Client: What surface of the target does this nanobody cover?

Consultant: A patch of beta strands and adjoining loops on the large ribosomal subunit protein bL21 from Mycoplasmatota. All the structures and outcomes here are computed rather than measured, so real binding may differ.

Client: The target sequence is: MFAIIETGGKQYRVQENDVLYIERLVADENSEVVFDKVLMLNDKIGSPYVEGAKVKALVEKHGKNKKIIVYKYKSKKNYHKKQGHRQPYTKVQITAIEG

The starting binder is: EVQLVESGGGLVQPGGSLRLSCAASGRTSSLYDMAWYRQAPGKGRELVAGISKGGIPNYADSVKGRFTISRDNAKNTLYLQMNSLRPEDTAVYYCAANTRRLIGALRPPEDDYDYWGQGTLVTVSS

Backbone model:
């Protein structure tokens, strides 16, 4: 059983027990969150969402990405410039897909 | 439970080669990603190379072109072929594995690896 969910403006194809790194949520660590923007559930396609479908997850932690690396290439083949940015994220484990 | 046991460490001169092995036992059917980490004396543990269940490798910049990670899922064994070894490669090398599929990241962060071996020492000395 799989679902496609939308959160933080992005889509994720998920199954039970997957670990997701998604855009930061407002939720406590070790709490349950429910994704109700379910675009697809197995063969059911939403318009825009599958009614009654829910994806439950456990919030494991919040954090920031260590770096986003941007490469620039010089006209003579190779030129690298690394820039570090930290982006907020939430790590969740999918605990149930219902619908 | 999964148990990981590293082997193949030793003393080698600069420019030499070593092949590390990591034997997995226990509930090995649930293994997903595997990796080699290393820790030099007085330094933090760092990723060397990782490999997905499907065999897709990734490498730290410092080892690209010199090290090759591979896995044999039938034998539940992870390998690291280390060529052109340098003194700065001296470290304790650790095998790591997780049992959950990861979505939304290019590779598992260190804290997503739930199982670790005890390590094998590699010394590169002129």
């Amino acid at each position: 059983m799989f679902a496609i969910i939308e959160t933080g403006g992005k889509q994720y194809r998920v199954q039970e027990n997957d670990v997701l790194y998604i855009e930061r949520l407002v939720a406590d660590e070790n709490s349950e969150v429910v994704f109700d923007k379910v675009l697809m559930l197995n063969d059911k396609i939403g318009s825009p969402y599958v009614e009654g479908a829910k994806v439950k997850a456990l919030v494991e932690k919040h954090g920031k990405n260590k770096k986003i690396i941007v490469y620039k290439y010089k006209s003579k083949k190779n030129y690298h410039k690394k820039q570090g940015h930290r982006q907020p994220y939430t790590k969740v484990q999918i605990t149930a897909i219902e619908g | 439970e999964v148990q990981l046991v590293e082997s193949g460490g030793g003393l080698v001169q600069p420019g030499g080669s070593l092949r590390l092995s990591c034997a997995a036992s226990g509930r090995t059917s649930s293994l997903y990603d595997m990796a080699w980490y290393r820790q030099a004396p007085g330094k933090g543990r760092e990723l060397v190379a990782g490999i997905s269940k499907g065999g897709i490798p990734n490498y730290a910049d410092s080892v690209k072109g010199r090290f090759t990670i591979s896995r044999d899922n039938a034998k539940n064994t992870l390998y690291l072929q280390m060529n052109s070894l340098r003194p700065e490669d001296t470290a304790v090398y650790y095998c790591a594995a997780n049992t959950r599929r990861l979505i939304g990241a290019l590779r598992p962060p260190e804290d997503d690896y739930d199982y670790w071996g005890q390590g094998t020492l590699v010394t590169v000395s002129s």

How do we refer to positions?

Consultant: Sequentially along each chain, without antibody numbering. Residues we name from 98 upward lie in the binder's CDR3 loop, and all lower ones are the target's. Each candidate is compared with the template, the best design so far.

Client: Binder Arg100 touches Val19, pairs with Glu60 and hydrogen-bonds to Gln93, while Asp112 holds Tyr21 and Lys91. What would you anticipate from R100L + D112E?

Consultant: A large predicted decline, with no reliable placement of the binder. Leucine cannot replace arginine's polar bonds, though either swap could be responsible.

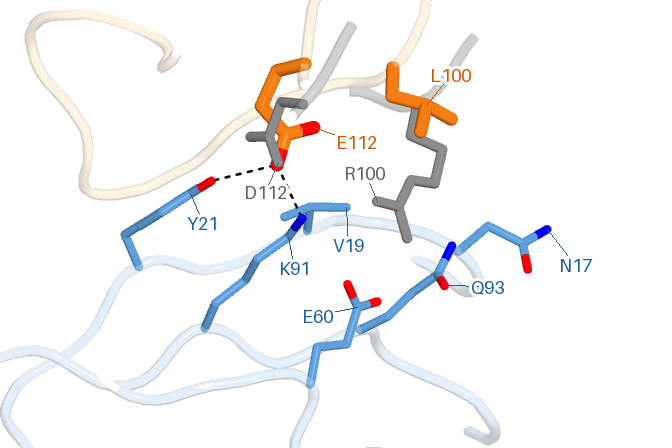
R100L + D112E, with old side chains gray, new ones orange, and target residues including Tyr21, Glu60 and Lys91 blue. In every panel, a dashed line is a polar contact in that particular model; only those that persist from model to model count as bonds in the text.

Client: Asp111 forms a salt bridge with target Lys61. Should I expect R100L + D111A to boost binding?

Consultant: No, expect a steep decline. The pose is again uncertain. Each swap removes a salt-bridging charge, which may explain it.

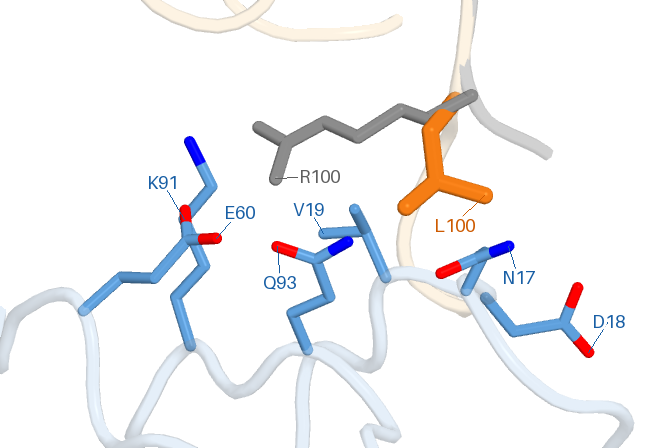
R100L overlaid on the template's pose, near target Val19, Glu60 and Gln93.

Client: Arg101 lies against target Asp18, pairs with its charge and bonds to Val19 through the backbone. Does binding survive R101K intact?

Consultant: No, it is predicted to weaken, and no dependable pose emerges. Lysine keeps the charge, so arginine's reach or flat, branched tip probably matters.

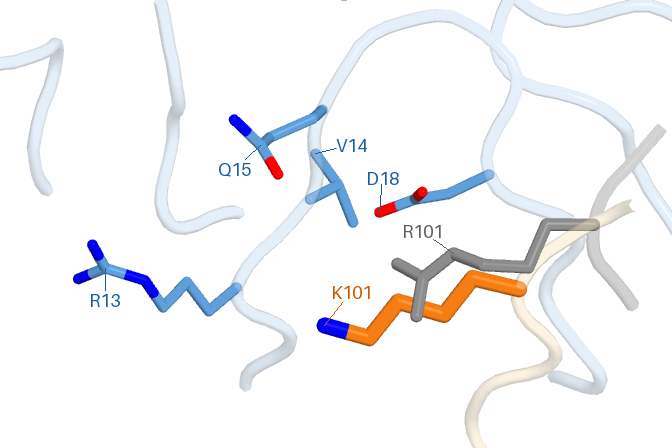
R101K beside target Arg13 and Asp18.

Client: Ile103 rests on target Asp18 and Leu20, with backbone bonds to Val19 and Tyr21. Does R100P + I103N, also replacing Glu60's partner, retain less affinity than the template?

Consultant: Yes, far less in the prediction, without a trustworthy pose. Proline may distort the loop, and asparagine is a polar substitute for a greasy contact.

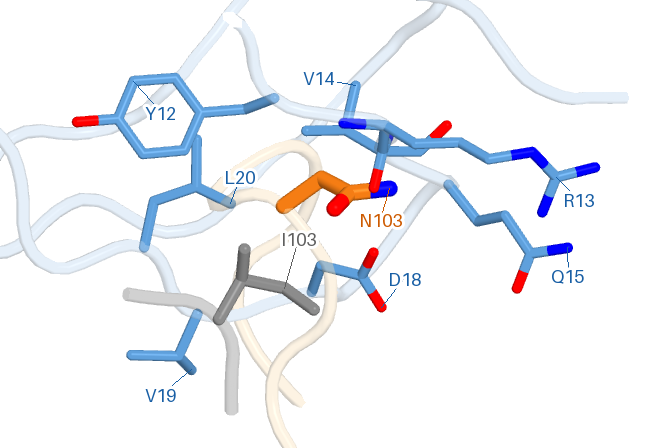
I103N overlaid on the template's pose, near target Asp18 and Leu20.

Client: Leu102 touches target Val19 and Tyr21, and Ala105 touches Tyr21. How would L102I + A105I change engagement?

Consultant: It greatly strengthens predicted engagement, and this becomes the template. Both positions keep their partners, so the contacts alone don't explain it. Isoleucine's branching might favor an extended backbone alongside the target strand.

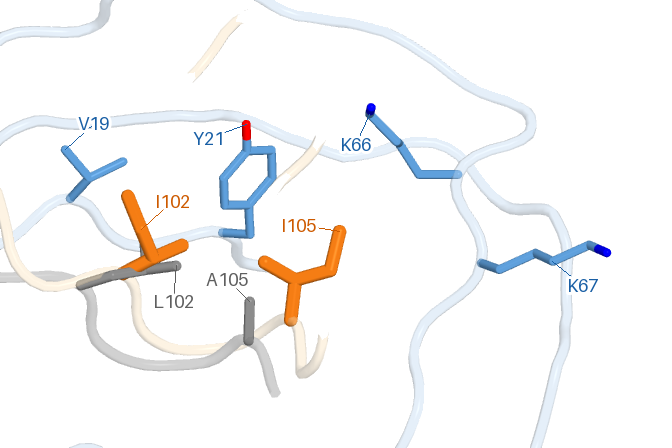
L102I + A105I with target Val19 and Tyr21.

Client: Asn98 has no lasting target contact, and Asp111 now only grazes Lys61. Is N98A + D111E worse at binding than the template?

Consultant: No, it's predicted to be better, and both swaps carry forward. Glu111 forms salt bridges with Lys61 and Lys91, plausibly through its extra length, though Ala98 may also contribute.

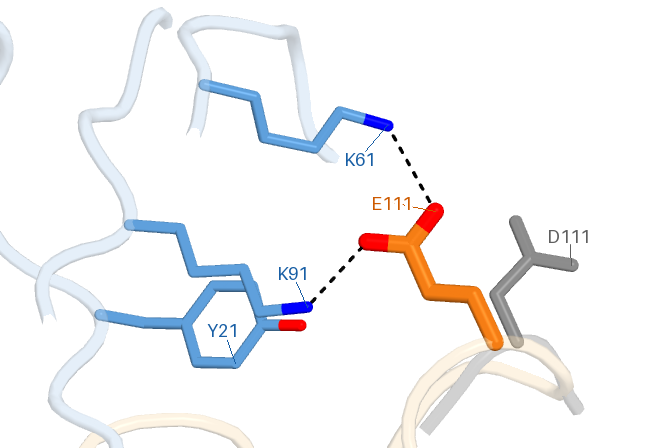
D111E with target Lys61 and Lys91.

Client: Asp112 hydrogen-bonds to target Tyr21 and pairs with Lys91. What outcome would you anticipate for D112M?

Consultant: A large decline in computed binding. Methionine touches Val19 instead, apparently a poor exchange for those polar bonds.

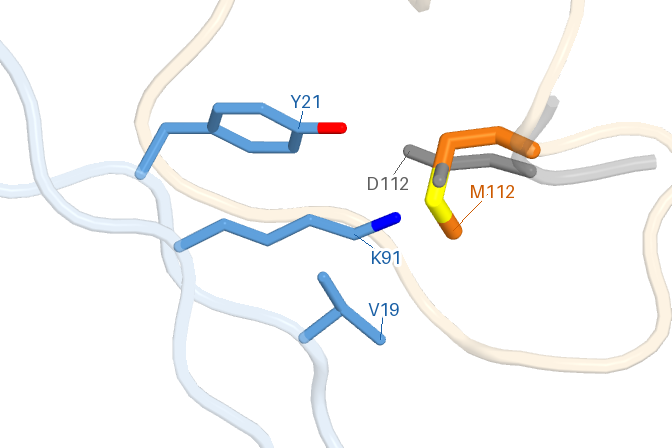
D112M with target Val19, Tyr21 and Lys91.

Client: Ile105 leans on target Tyr21. Should I expect a boost from I105D?

Consultant: No, expect a decline. Aspartate gains a salt bridge to Lys10 but leaves Tyr21, and Arg101 loses a hydrogen bond to the Arg13 backbone. Nonpolar packing seems more valuable here than a charge pair.

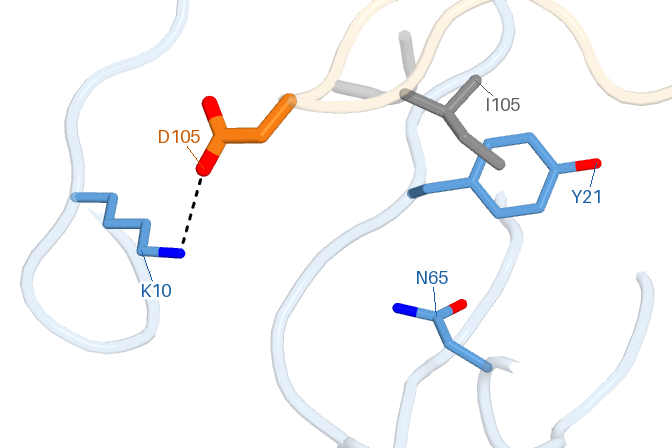
I105D with target Lys10 and Tyr21.

Client: Pro109 also sits against Tyr21. Does binding survive P109L?

Consultant: Yes, and it is predicted to improve, so Leu109 joins the template. It keeps the Tyr21 contact, while Ile105 gains contact with Lys10 and a backbone bond to Tyr21. Removing proline's constraint may let the loop settle closer.

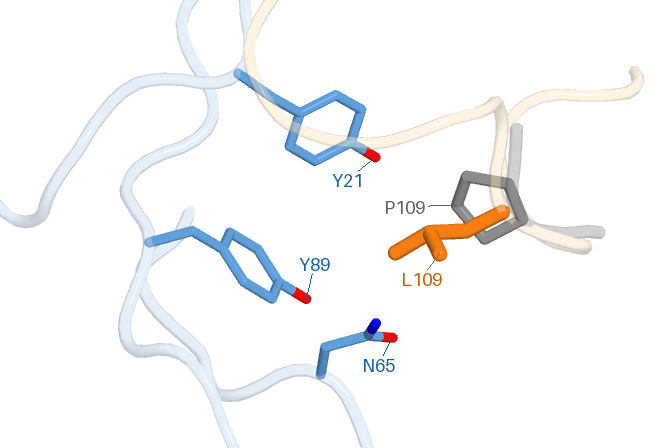
P109L with target Tyr21, Asn65 and Tyr89.

Client: Ile102 touches target Val19 and Tyr21, while Ile105 now spans Lys10, Tyr21, Ile22, Glu23 and Gln87. Does I102L + I105A retain less affinity?

Consultant: Yes, much less is predicted. Leu102 keeps the same partners, but Ala105 reaches only Tyr21, and binder Leu106 loses that ring. This points toward position 105 without isolating it.

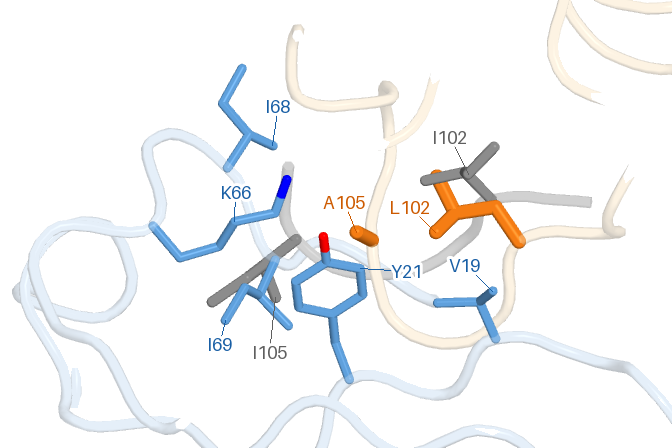
I102L + I105A near target Val19 and Tyr21, with the template overlaid on the new pose.

Client: Ile103 currently nestles against target Val14, Asp18 and Leu20. How would I103N alone change engagement?

Consultant: It sharply weakens modelled engagement. Asparagine keeps the backbone bonds and Leu20, and even hydrogen-bonds to the Arg13 backbone, but loses Val14 and Asp18. This spot appears to want a hydrophobic side chain.

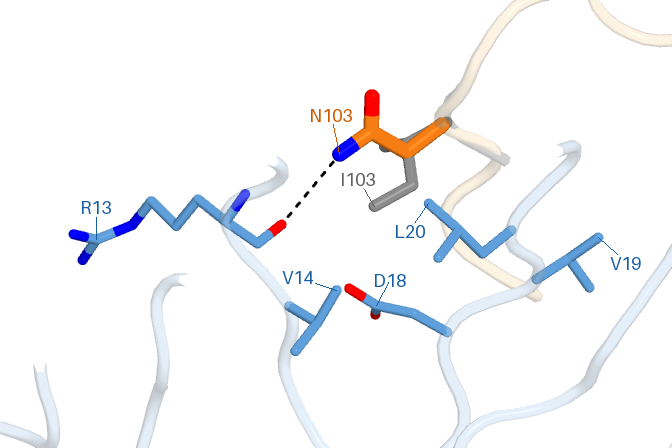
I103N with target Arg13, Val14 and Leu20.

Client: Arg100 holds target Glu60 and Gln93, and Ile105 covers the patch around Ile22. Is R100N + I105A worse than the template?

Consultant: Yes, far worse by prediction. Asn100 merely brushes Asn17, Val19 and Gln93, and Ala105 keeps only Tyr21. Both seem too short to hold the old contacts.

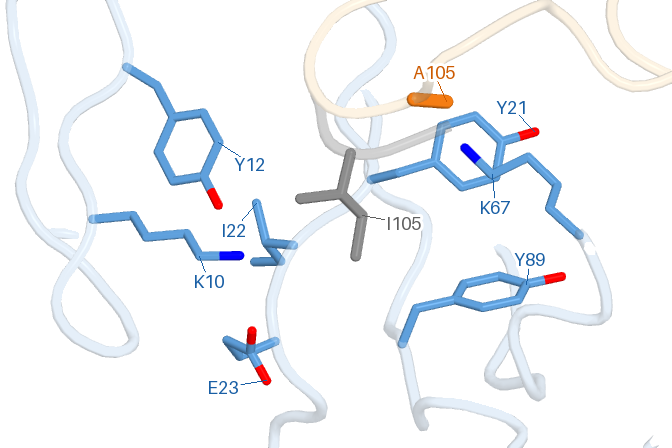
I105A with target Lys10, Tyr21, Ile22 and Glu23.

Client: Gly104 skims target Tyr12, Leu20 and Tyr21, while Leu106 lies against Tyr21, Asn65 and Tyr89. What would you anticipate from G104A + L106P?

Consultant: A large predicted decline. Ala104 meets Tyr12, but Pro106 makes no lasting contact, and Ile105 loses its backbone bond to Tyr21. Lost leucine packing or a more restricted backbone from either swap could be the cause.

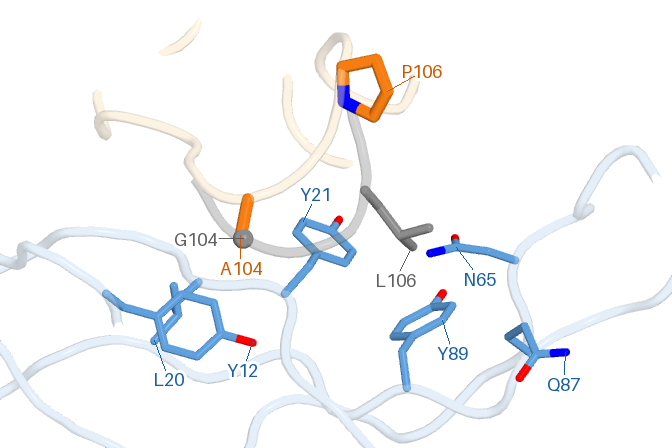
G104A + L106P with target Tyr12, Tyr21, Asn65 and Tyr89.

Client: Ile105 has its broad contact around target Tyr21, and Glu111 bridges Lys61 and Lys91. Should I expect I105G + E111D to boost binding?

Consultant: No, expect a major decline. Gly105 hardly reaches Tyr21, and Asp111 keeps only Lys61. Lost reach at both positions probably contributes.

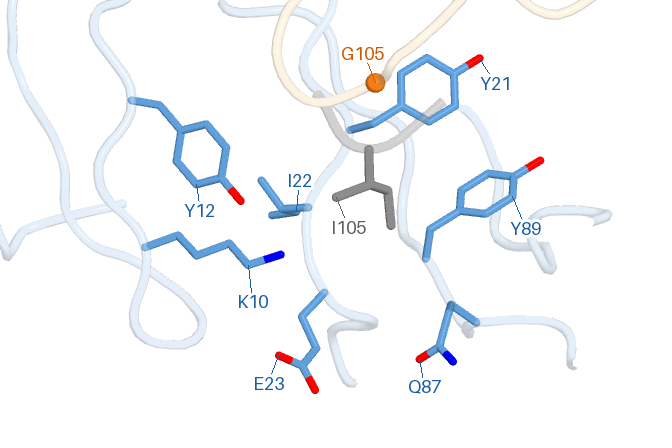
I105G with target Tyr21, Ile22, Glu23 and Gln87.

Client: Arg101 holds target Asp18 and the Arg13 backbone. Does binding survive R101L + I105Q, which also replaces the isoleucine against Tyr21?

Consultant: No, it is predicted to weaken severely, with the pose too uncertain to read. Losing a salt bridge and making a packing residue polar are both plausible causes.

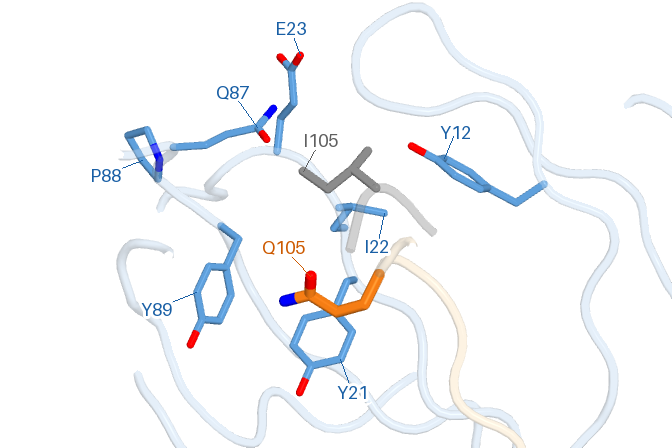
I105Q overlaid on the template's pose, near target Tyr21, Ile22 and Gln87.

Client: Ile102 covers target Val19 and Tyr21, and Asp112 bonds to Tyr21 and Lys91. Does I102Y + D112Y retain less affinity?

Consultant: Yes, far less is expected, and no convincing pose appears. The new rings may crowd Tyr21, and aspartate's charge is gone.

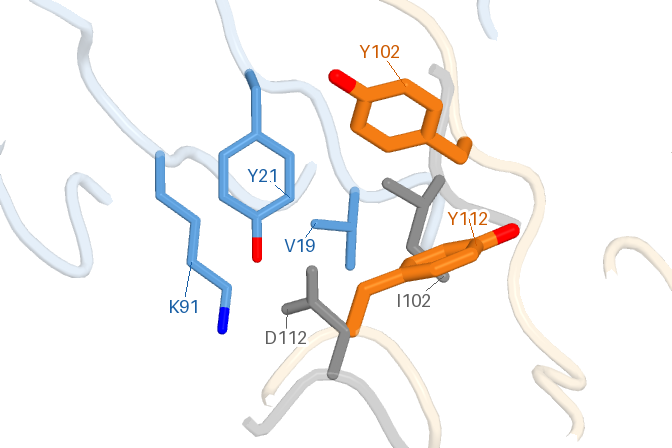
I102Y + D112Y with target Val19, Tyr21 and Lys91.

Client: Arg100 and Ile102 share target Val19, with the arginine also holding Glu60 and Gln93. How would R100T + I102Y change engagement?

Consultant: It greatly weakens predicted engagement. Thr100 keeps only Val19, and although Tyr102 still touches Val19 and Tyr21, the binder shifts and Ile105 loses its backbone bond. Missing polar bonds, added bulk or both may be responsible.

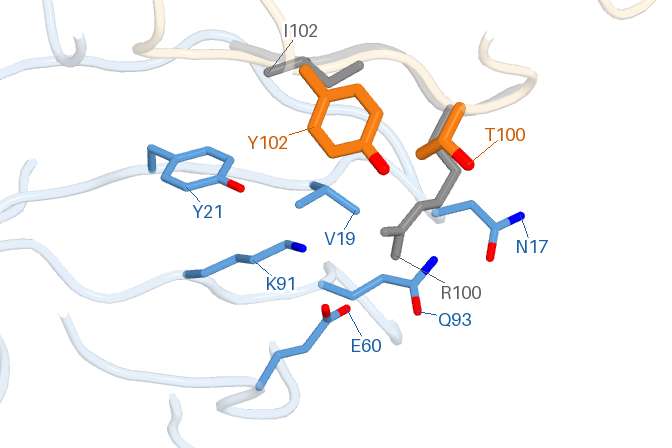
R100T + I102Y with target Val19, Tyr21, Glu60 and Gln93.

Client: Which candidate is best overall?

Consultant: The one carrying N98A + L102I + A105I + P109L + D111E, predicted to bind far better than the start, with a confidently modelled interface. Its sequence is: EVQLVESGGGLVQPGGSLRLSCAASGRTSSLYDMAWYRQAPGKGRELVAGISKGGIPNYADSVKGRFTISRDNAKNTLYLQMNSLRPEDTAVYYCAAATRRIIGILRPLEEDYDYWGQGTLVTVSS

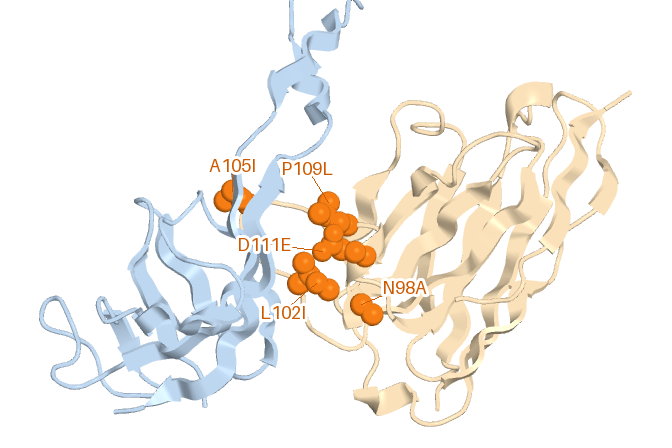
The whole final complex, with the target pale blue, the binder pale orange and side chains that differ from the start as orange spheres.

Client: What does this target want from a binder?

Consultant: The predictions favor a CDR3 whose backbone pairs with target Val19 and Tyr21 through positions 101, 103 and 105. Hydrophobic side chains surround that pairing: Ile103 against Val14 and Leu20, and Ile102, Ile105, Leu106 and Leu109 around Tyr21. Charges flank this core, with Arg100 meeting Glu60, Arg101 meeting Asp18, Glu111 reaching Lys61 and Lys91, and Asp112 holding Lys91 and Tyr21.

Single swaps argue against lysine at 101, asparagine at 103, aspartate at 105 and methionine at 112, and favor leucine over proline at 109. Paired swaps suggest, less directly, avoiding replacements for Arg100, tyrosine at 102, tiny residues at 105, proline at 106 and a shorter acid at 111. Within the core, the predictions favor keeping hydrophobic packing over trading it for a new hydrogen bond or salt bridge.